Student: The target is a bacterial DUF433 domain-containing protein, with this sequence: MKNRIVIDPKIHPGKPIIKGTRIPITRIIGGLAGGMTVEELCTEYEISTEDVLACLSYATSLIEEQEFYPLQLRG

The starting design is an 84-residue minibinder: MSEKEKRIIKRGEEFGKRIGLSEKQSKLLGRIFMQSALAKKLVEQGAISPEELLDFILEQIEKLKISEKTSIKIAKEIMKFVNQ

Here is the predicted structure of the unmutated complex.
Amino acid sequence: MKNRIVIDPKIHPGKPIIKGTRIPITRIIGGLAGGMTVEELCTEYEISTEDVLACLSYATSLIEEQEFYPLQLRG
Amino acid sequence: MSEKEKRIIKRGEEFGKRIGLSEKQSKLLGRIFMQSALAKKLVEQGAISPEELLDFILEQIEKLKISEKTSIKIAKEIMKFVNQ
Repeated sequence: MKNRIVIDPKIHPGKPIIKGTRIPITRIIGGLAGGMTVEELCTEYEISTEDVLACLSYATSLIEEQEFYPLQLRG
Repeated sequence: MSEKEKRIIKRGEEFGKRIGLSEKQSKLLGRIFMQSALAKKLVEQGAISPEELLDFILEQIEKLKISEKTSIKIAKEIMKFVNQ
């Protein structure tokens, strides 16, 4: 997957989006995980299956360590 | 994140620990298991081929920066997991 995902400071600052769109990757990943078909996602957001795969690949590398620091002890 | 997703991530993390990966690598492997399970949905829906799924999985494994031998072991386990 080439450089299909970008961070544009003018569009959702600090949030990765699909290049050439204003669509954050979390919307695509969440839709897929929540039961939307790939066809529905591609139609809804006017993106390709390659864009969906790029979202998944980019998210592999995202660090969500804040979720692992909570807090469990604070109760 | 759903309980199913958390179980998938934990399964990948536990596998990484069993085969001797670092804590950081094991966390990443958990993410790779999860993203691979989501990518399998694209195969099930006919949007990509099984070969494209394998290519995706191998690309994710490269992010671990591990030996080819260990990478093959991980790829086999992920393919087994997503095809069950």

Where do they meet?

Tutor: On a mostly helical target surface, where Leu32, Ala33, Val38, Val52, Leu53 and Leu56 form a hydrophobic patch beside the polar Ser57, Thr60 and Ser61. The binder faces it mainly with its second and third helices. All structures and binding outcomes here are computed, not measured. Each candidate changes the binder and is compared with the working design, the best so far.

Student: The binder's Arg31, in helix 2, only grazes target Ala59, Thr60 and Glu64. Would R31M make the binder better?

Tutor: Probably not; it looks worse, with no reliable pose. The lost positive charge may matter near target Glu64, though such faint contacts explain little.

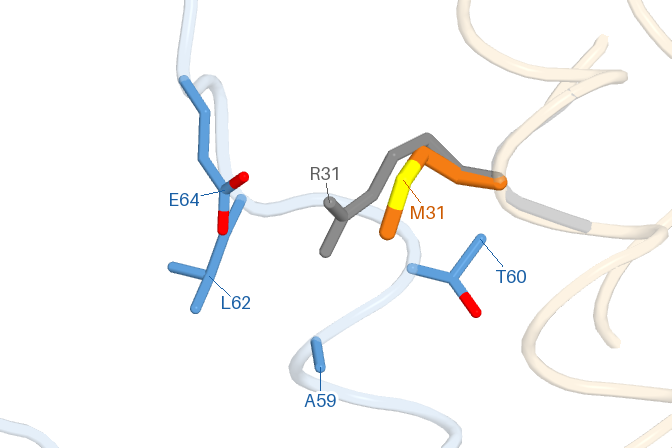
R31M overlaid on the earlier pose near target Ala59, Thr60 and Glu64, with the old side chain gray, the new orange and target residues blue. Only one of the repeated predictions is pictured each time, with dashes for its possible hydrogen bonds; the text follows the consensus of the predictions, so the two can differ.

Student: The binder's Lys41, also in helix 2, rests against target Leu32. Could R31Q+K41Y weaken the interaction?

Tutor: Yes, it likely weakens it greatly, and the pose becomes uncertain. The pair removes two positive charges and adds a bulky ring, so the blame can't be assigned.

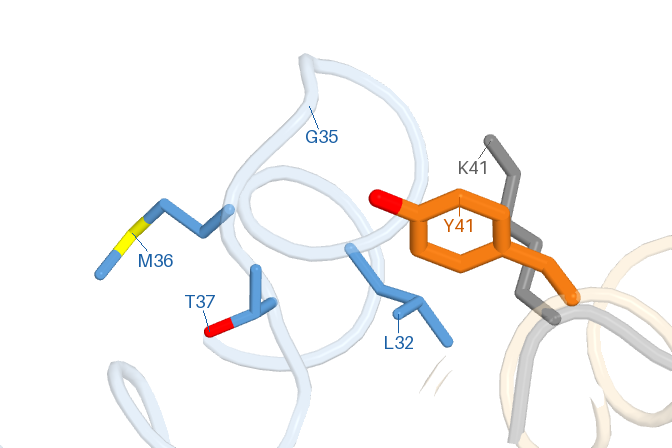
K41Y overlaid on the earlier pose, near target Leu32, Met36 and Thr37.

Student: In binder helix 3, Gln60 hydrogen-bonds to target Ser57 and Thr60, and Lys63 to Ser61 and the Ser57 backbone. What does Q60I+K63R do to binding?

Tutor: It is predicted to weaken binding sharply, leaving no dependable pose. Isoleucine's side chain cannot hydrogen-bond and arginine has a different reach, so either could upset this polar network.

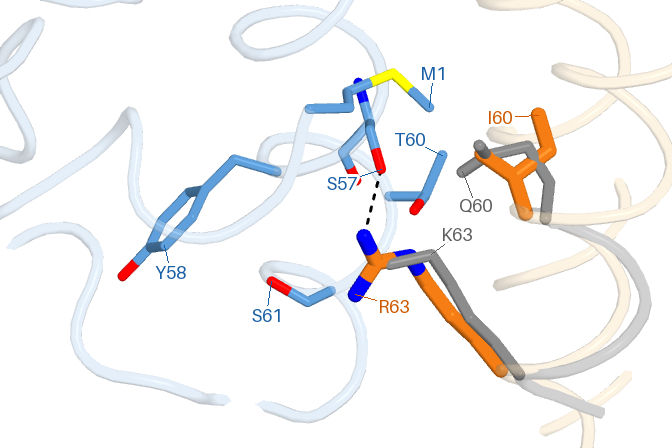
Q60I+K63R near target Ser57, Thr60 and Ser61.

Student: On that helix, binder Phe56 lies against target Leu53, Leu56 and Ser57, while Glu59 brushes target Met1 and Ser57. Does F56R+E59R leave binding unchanged?

Tutor: No, predicted binding goes down, and the placement is unclear. A charge against the target's leucines seems the likelier problem, though the changes come together.

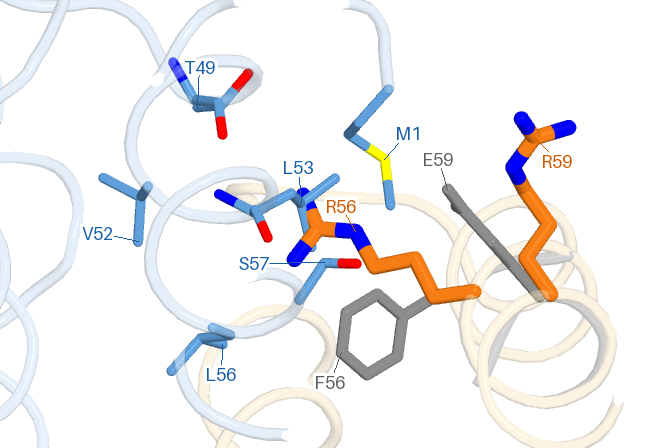
F56R+E59R overlaid on the earlier pose, near target Leu53, Leu56 and Ser57.

Student: In binder helix 2, Lys27 has no lasting target contact and Ala39 just reaches target Leu53 and Leu56. Give me a call on K27A+A39S: keep, cut, or indifferent?

Tutor: Cut; modelled binding is much worse, without a trustworthy pose. A hydroxyl may be unwelcome beside those leucines, but the sparse contacts don't account for so large a loss.

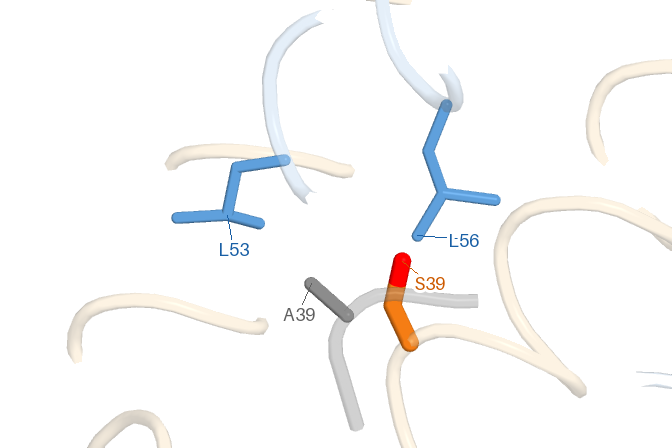
A39S near target Leu53 and Leu56.

Student: Back to binder Arg31, at the fringe of target Ala59, Thr60 and Glu64. Would R31L bind better or worse than the working design?

Tutor: Far worse, by prediction, with no settled pose. Methionine also loses here, which suggests this position prefers a polar or charged tip to a hydrophobic one.

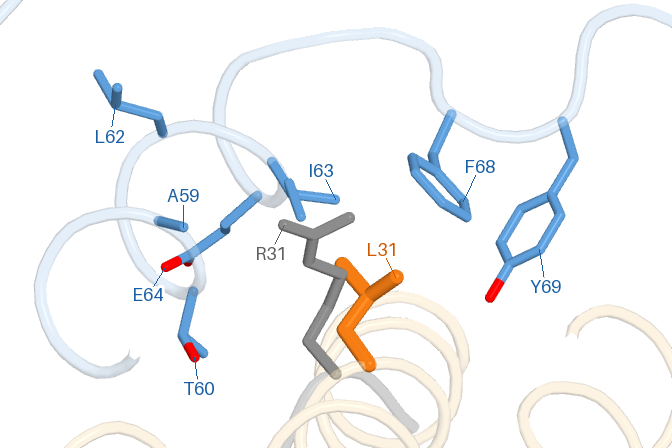
R31L near target Ala59, Thr60 and Glu64.

Student: Glu13, in binder helix 1, makes no regular target contact, and Lys41 leans on target Leu32. Would E13Q+K41N make the binder better?

Tutor: Probably not; it looks much worse, and no clear pose emerges. Asparagine lacks lysine's long carbon chain for covering a leucine, though E13Q could contribute too.

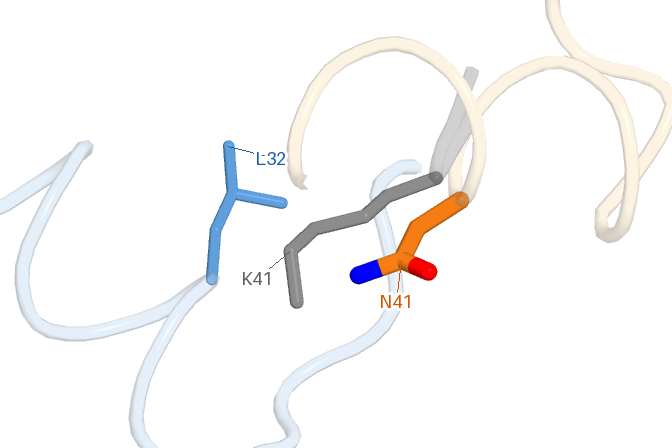
K41N beside target Leu32.

Student: Gln45, late in binder helix 2, contacts target Thr37 and Val38 and hydrogen-bonds to the Val38 backbone. Could Q45V weaken the interaction?

Tutor: Yes, it likely weakens it a great deal, leaving the pose in doubt. Valine is shorter and has no amide, so it presumably forfeits that backbone bond.

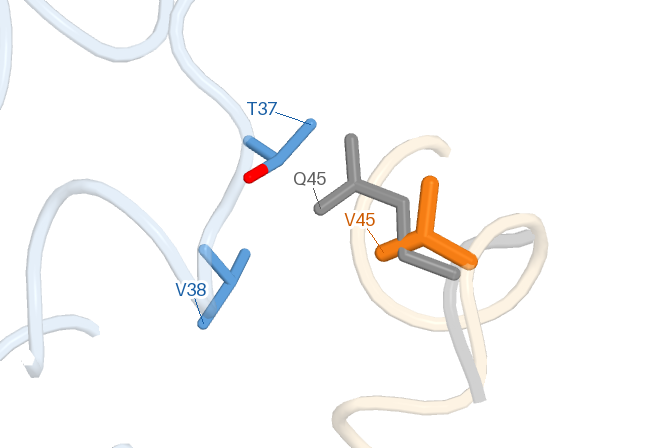
Q45V overlaid on the earlier pose, beside target Thr37 and Val38.

Student: Gln35, midway along binder helix 2, hydrogen-bonds to the backbone of target Leu56 and touches Thr60. What does Q35W+Q45V do, with Gln45 again replaced beside target Val38?

Tutor: It weakens predicted binding severely, with no convincing pose. Q45V does that alone, so we learn only that tryptophan doesn't rescue it.

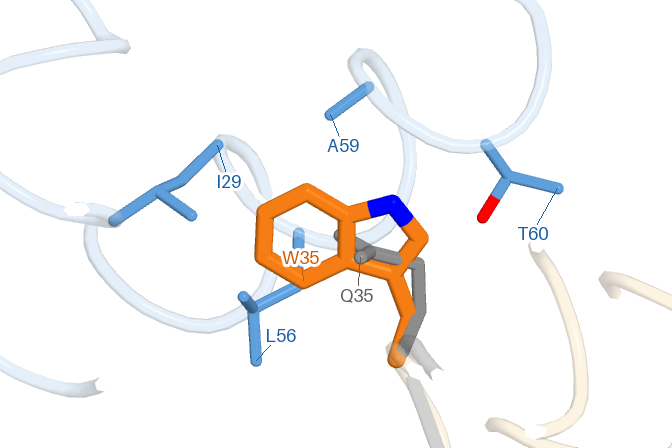
Q35W overlaid on the earlier pose, near target Ile29, Leu56, Ala59 and Thr60.

Student: Does F56L, replacing the binder's ring over target Leu53, Leu56 and Ser57, leave binding unchanged?

Tutor: No, computed binding drops steeply and the pose is unreliable. Leucine is still hydrophobic, so the ring's size and flat shape probably matter.

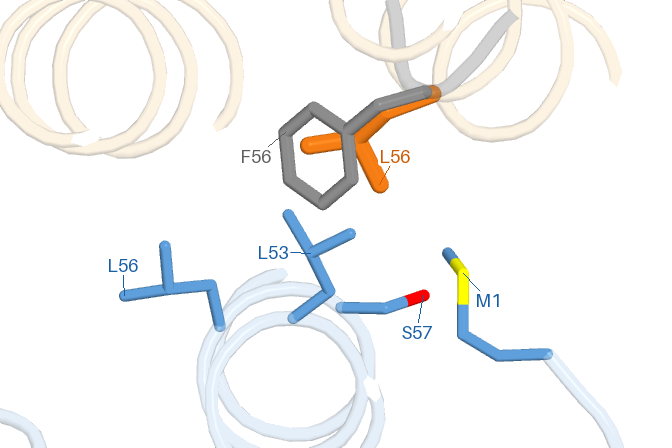
F56L overlaid on the earlier pose, near target Leu53, Leu56 and Ser57.

Student: Leu42, in binder helix 2, nestles among target Leu32, Val38, Val52 and Leu53. What's your call on L42A?

Tutor: Cut; binding is expected to worsen, and the placement is uncertain. Alanine's methyl group probably leaves that hydrophobic hollow unfilled.

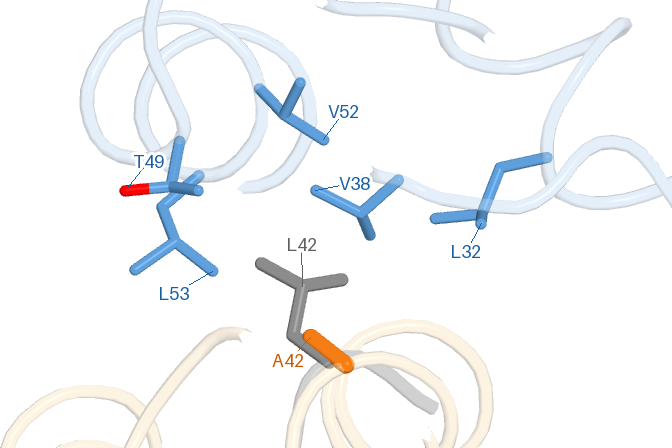
L42A among target Leu32, Val38, Val52 and Leu53.

Student: Binder Gln35 still touches target Thr60 and bonds to the Leu56 backbone. Would Q35M bind better or worse than the working design?

Tutor: Far better, in the predictions, so it becomes the working design. Met35 lies against target Leu56, Ala59 and Thr60, although binder Lys63 stops packing against Thr60. This spot seems to reward a flexible nonpolar chain more than a hydrogen bond, perhaps because burying an amide costs its contact with water.

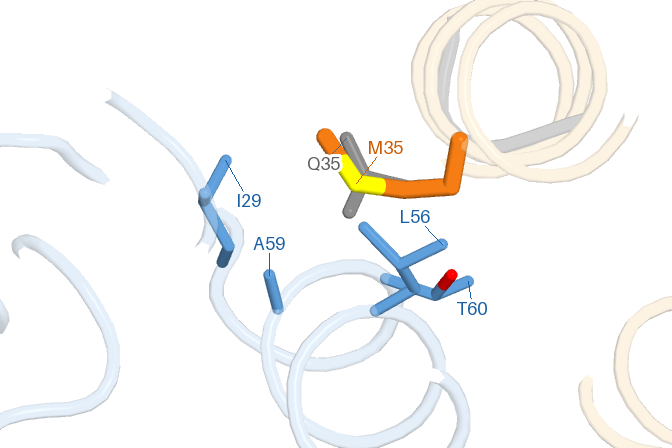
Q35M near target Ile29, Leu56, Ala59 and Thr60.

Student: Glu5, in binder helix 1, skims target Ala33, and Glu59 skims target Lys2 and Ser57. Would E5Y+E59A make the binder better?

Tutor: Probably, yes, and both changes carry forward. Tyr5 settles against target Ala33, while Ala59 has no consistent target contact. Binder Leu38 also gains target Leu32, and Lys63 a hydrogen bond to target Thr60. The ring plausibly extends the nonpolar interface, but shedding negative charge could also help.

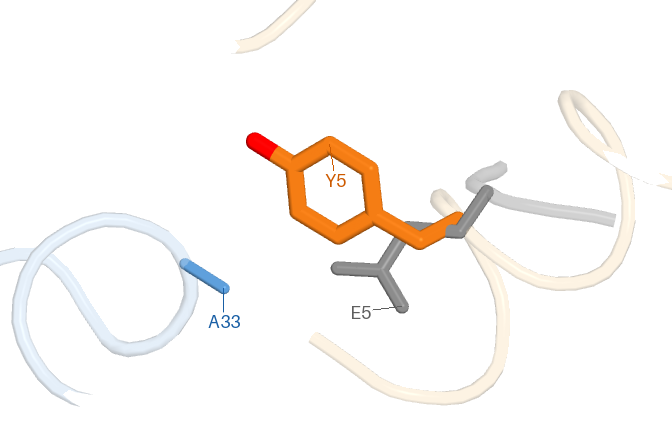
E5Y beside target Ala33.

Student: In this working design, binder Leu42 still sits among target Leu32, Val38, Val52 and Leu53. Could L42A weaken the interaction here?

Tutor: Yes, it likely weakens it greatly. Ala42 retains only a glancing contact with target Val38, and binder Lys63 loses its bond to target Thr60. The gains elsewhere apparently cannot make up for an empty hollow.

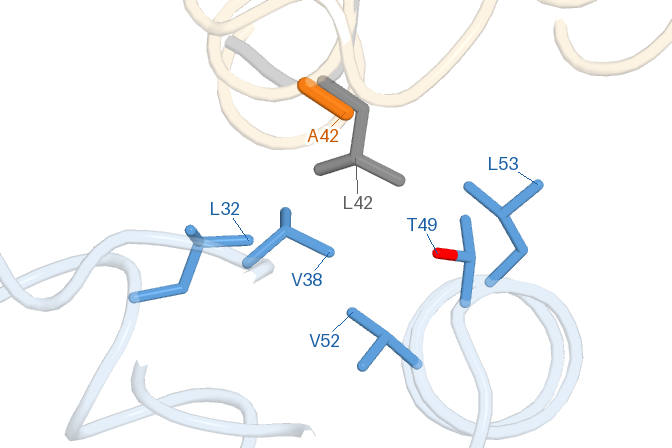
L42A among target Leu32, Val38, Val52 and Leu53.

Student: What does K41L+L42M do to binding, given that binder Lys41 rests on target Leu32 and Leu42 fills that hollow?

Tutor: It is predicted to strengthen binding, and the pair joins the working design. Met42 contacts target Val38, Val52 and Leu53, while Leu41 only grazes Leu32. The pose shifts: binder Met35 reaches target Ile29, and Arg31 loses a hydrogen bond it had been making to the target's Thr60 backbone. Since the changed residues gain no contacts, the benefit may come from reseating the helix, and neither can be credited alone.

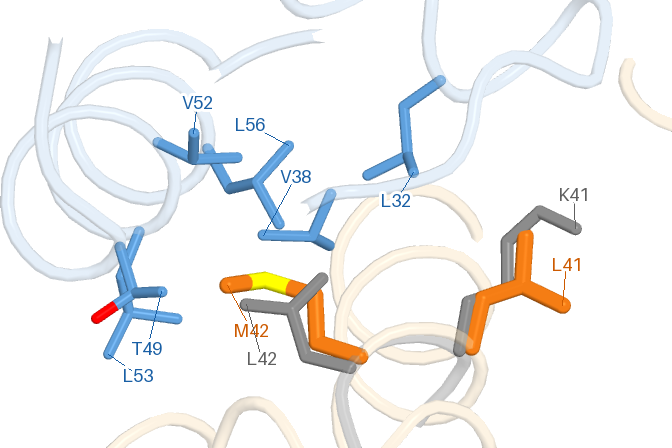
K41L+L42M near target Leu32, Val38, Val52 and Leu53.

Student: Binder Met42 now covers target Val38, Val52 and Leu53, and Phe56 covers target Leu53, Leu56 and Ser57. Does M42L+F56V leave binding unchanged?

Tutor: No, modelled binding falls a long way, with no firm pose. Leu42 serves in earlier working designs, whereas shrinking Phe56 already hurts on its own, so valine is the stronger suspect.

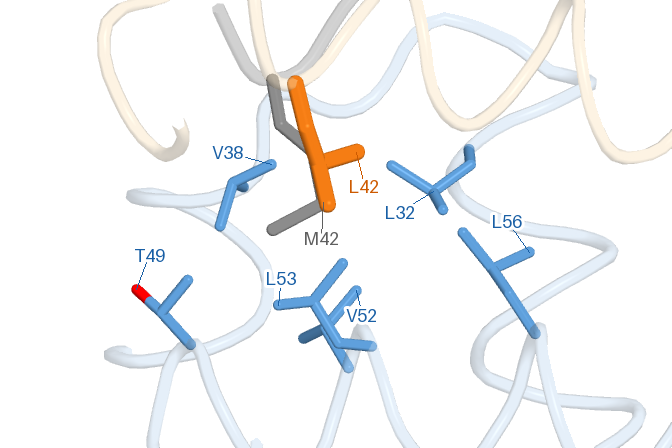
M42L near target Val38, Val52 and Leu53.

Student: Binder Met35 touches target Ile29, Leu56, Ala59 and Thr60, and Gln60 bonds to target Ser57 and Thr60. Keep, cut, or indifferent on M35V+Q60N?

Tutor: Cut; predicted binding worsens. Val35 holds target Leu56 and Thr60 but loses Ile29 and Ala59, and Asn60 loses the hydrogen bonds. Binder Met1 and Arg31 pick up target Pro70 and Thr60, respectively, without compensating. Both replacements are shorter, so lost reach is a plausible cause at either position.

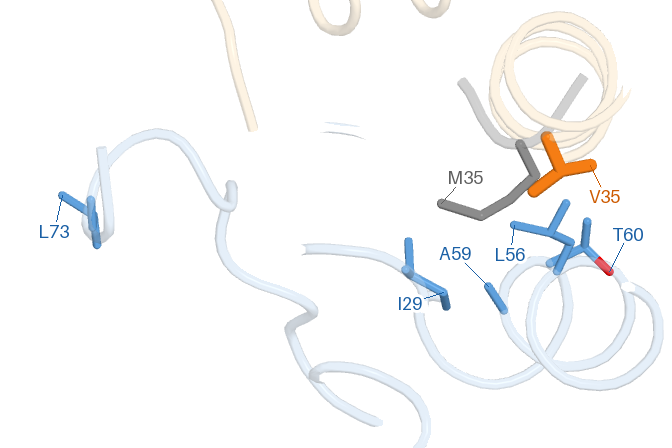
M35V near target Ile29, Leu56, Ala59 and Thr60.

Student: Binder Arg31 lightly touches the target from Ala59 to Ile63, and Leu38, in helix 2, presses on target Leu32, Ala33 and Leu56. Would R31K+L38I bind better or worse?

Tutor: Worse than the working design, as computed. Lys31 stays peripheral, Ile38 keeps the same partners, and binder Leu41 and Met42 even gain packing against target Leu32. The contacts don't explain the loss. Arginine's broad tip or leucine's better fit in a helix might.

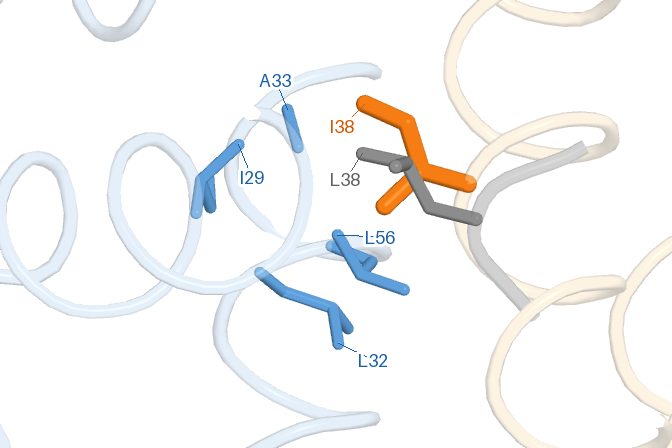
L38I near target Leu32, Ala33 and Leu56.

Student: Binder Ser2, in helix 1, has no stable target contact, while Met42 sits against target Val38, Val52 and Leu53. Would S2T+M42H make the binder better?

Tutor: Probably not; it looks far worse, and no credible pose is found. A rigid, polar histidine probably suits that hollow poorly, though S2T isn't tested separately.

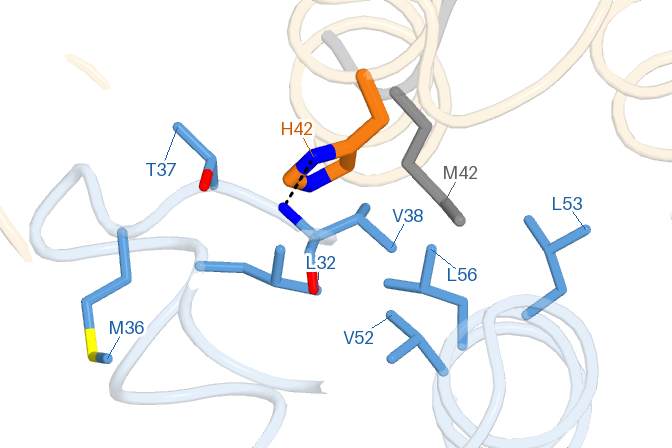
M42H near target Val38, Val52 and Leu53.

Student: Which design comes out best overall?

Tutor: The one with E5Y+Q35M+K41L+L42M+E59A, predicted to bind far better than the start, with a confidently modelled interface: MSEKYKRIIKRGEEFGKRIGLSEKQSKLLGRIFMMSALAKLMVEQGAISPEELLDFILAQIEKLKISEKTSIKIAKEIMKFVNQ

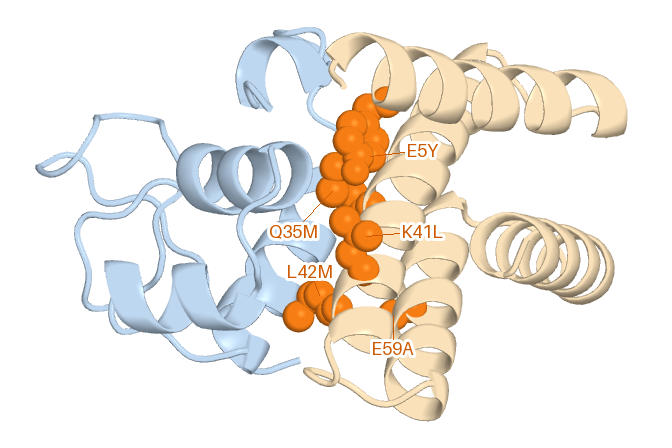
The final complex, with the target pale blue, the binder pale orange and side chains that differ from the start as orange spheres.

Student: So what does this target want from a binder?

Tutor: The predictions favor a well-filled hydrophobic center with polar anchors on either side. The center takes a long, flexible nonpolar residue at binder position 35, where methionine gives the clearest gain, leucine at 38, methionine or leucine at 42, and phenylalanine at 56. Together these cover the target from Ile29 and Leu32 across Val38 and Leu53 to Thr60. For anchors, the predictions favor binder Gln45 at the target's Val38 backbone, and Gln60 and Lys63 at target Ser57 and Thr60. At the rim they favor keeping binder Arg31, and support Tyr5, Leu41 and Ala59, though only as parts of paired changes.

They argue against shrinking the central side chains, putting charged or polar groups into the hydrophobic patch, and shortening the anchors or making them nonpolar. Even a lightly touching residue such as binder Arg31 can be costly to replace.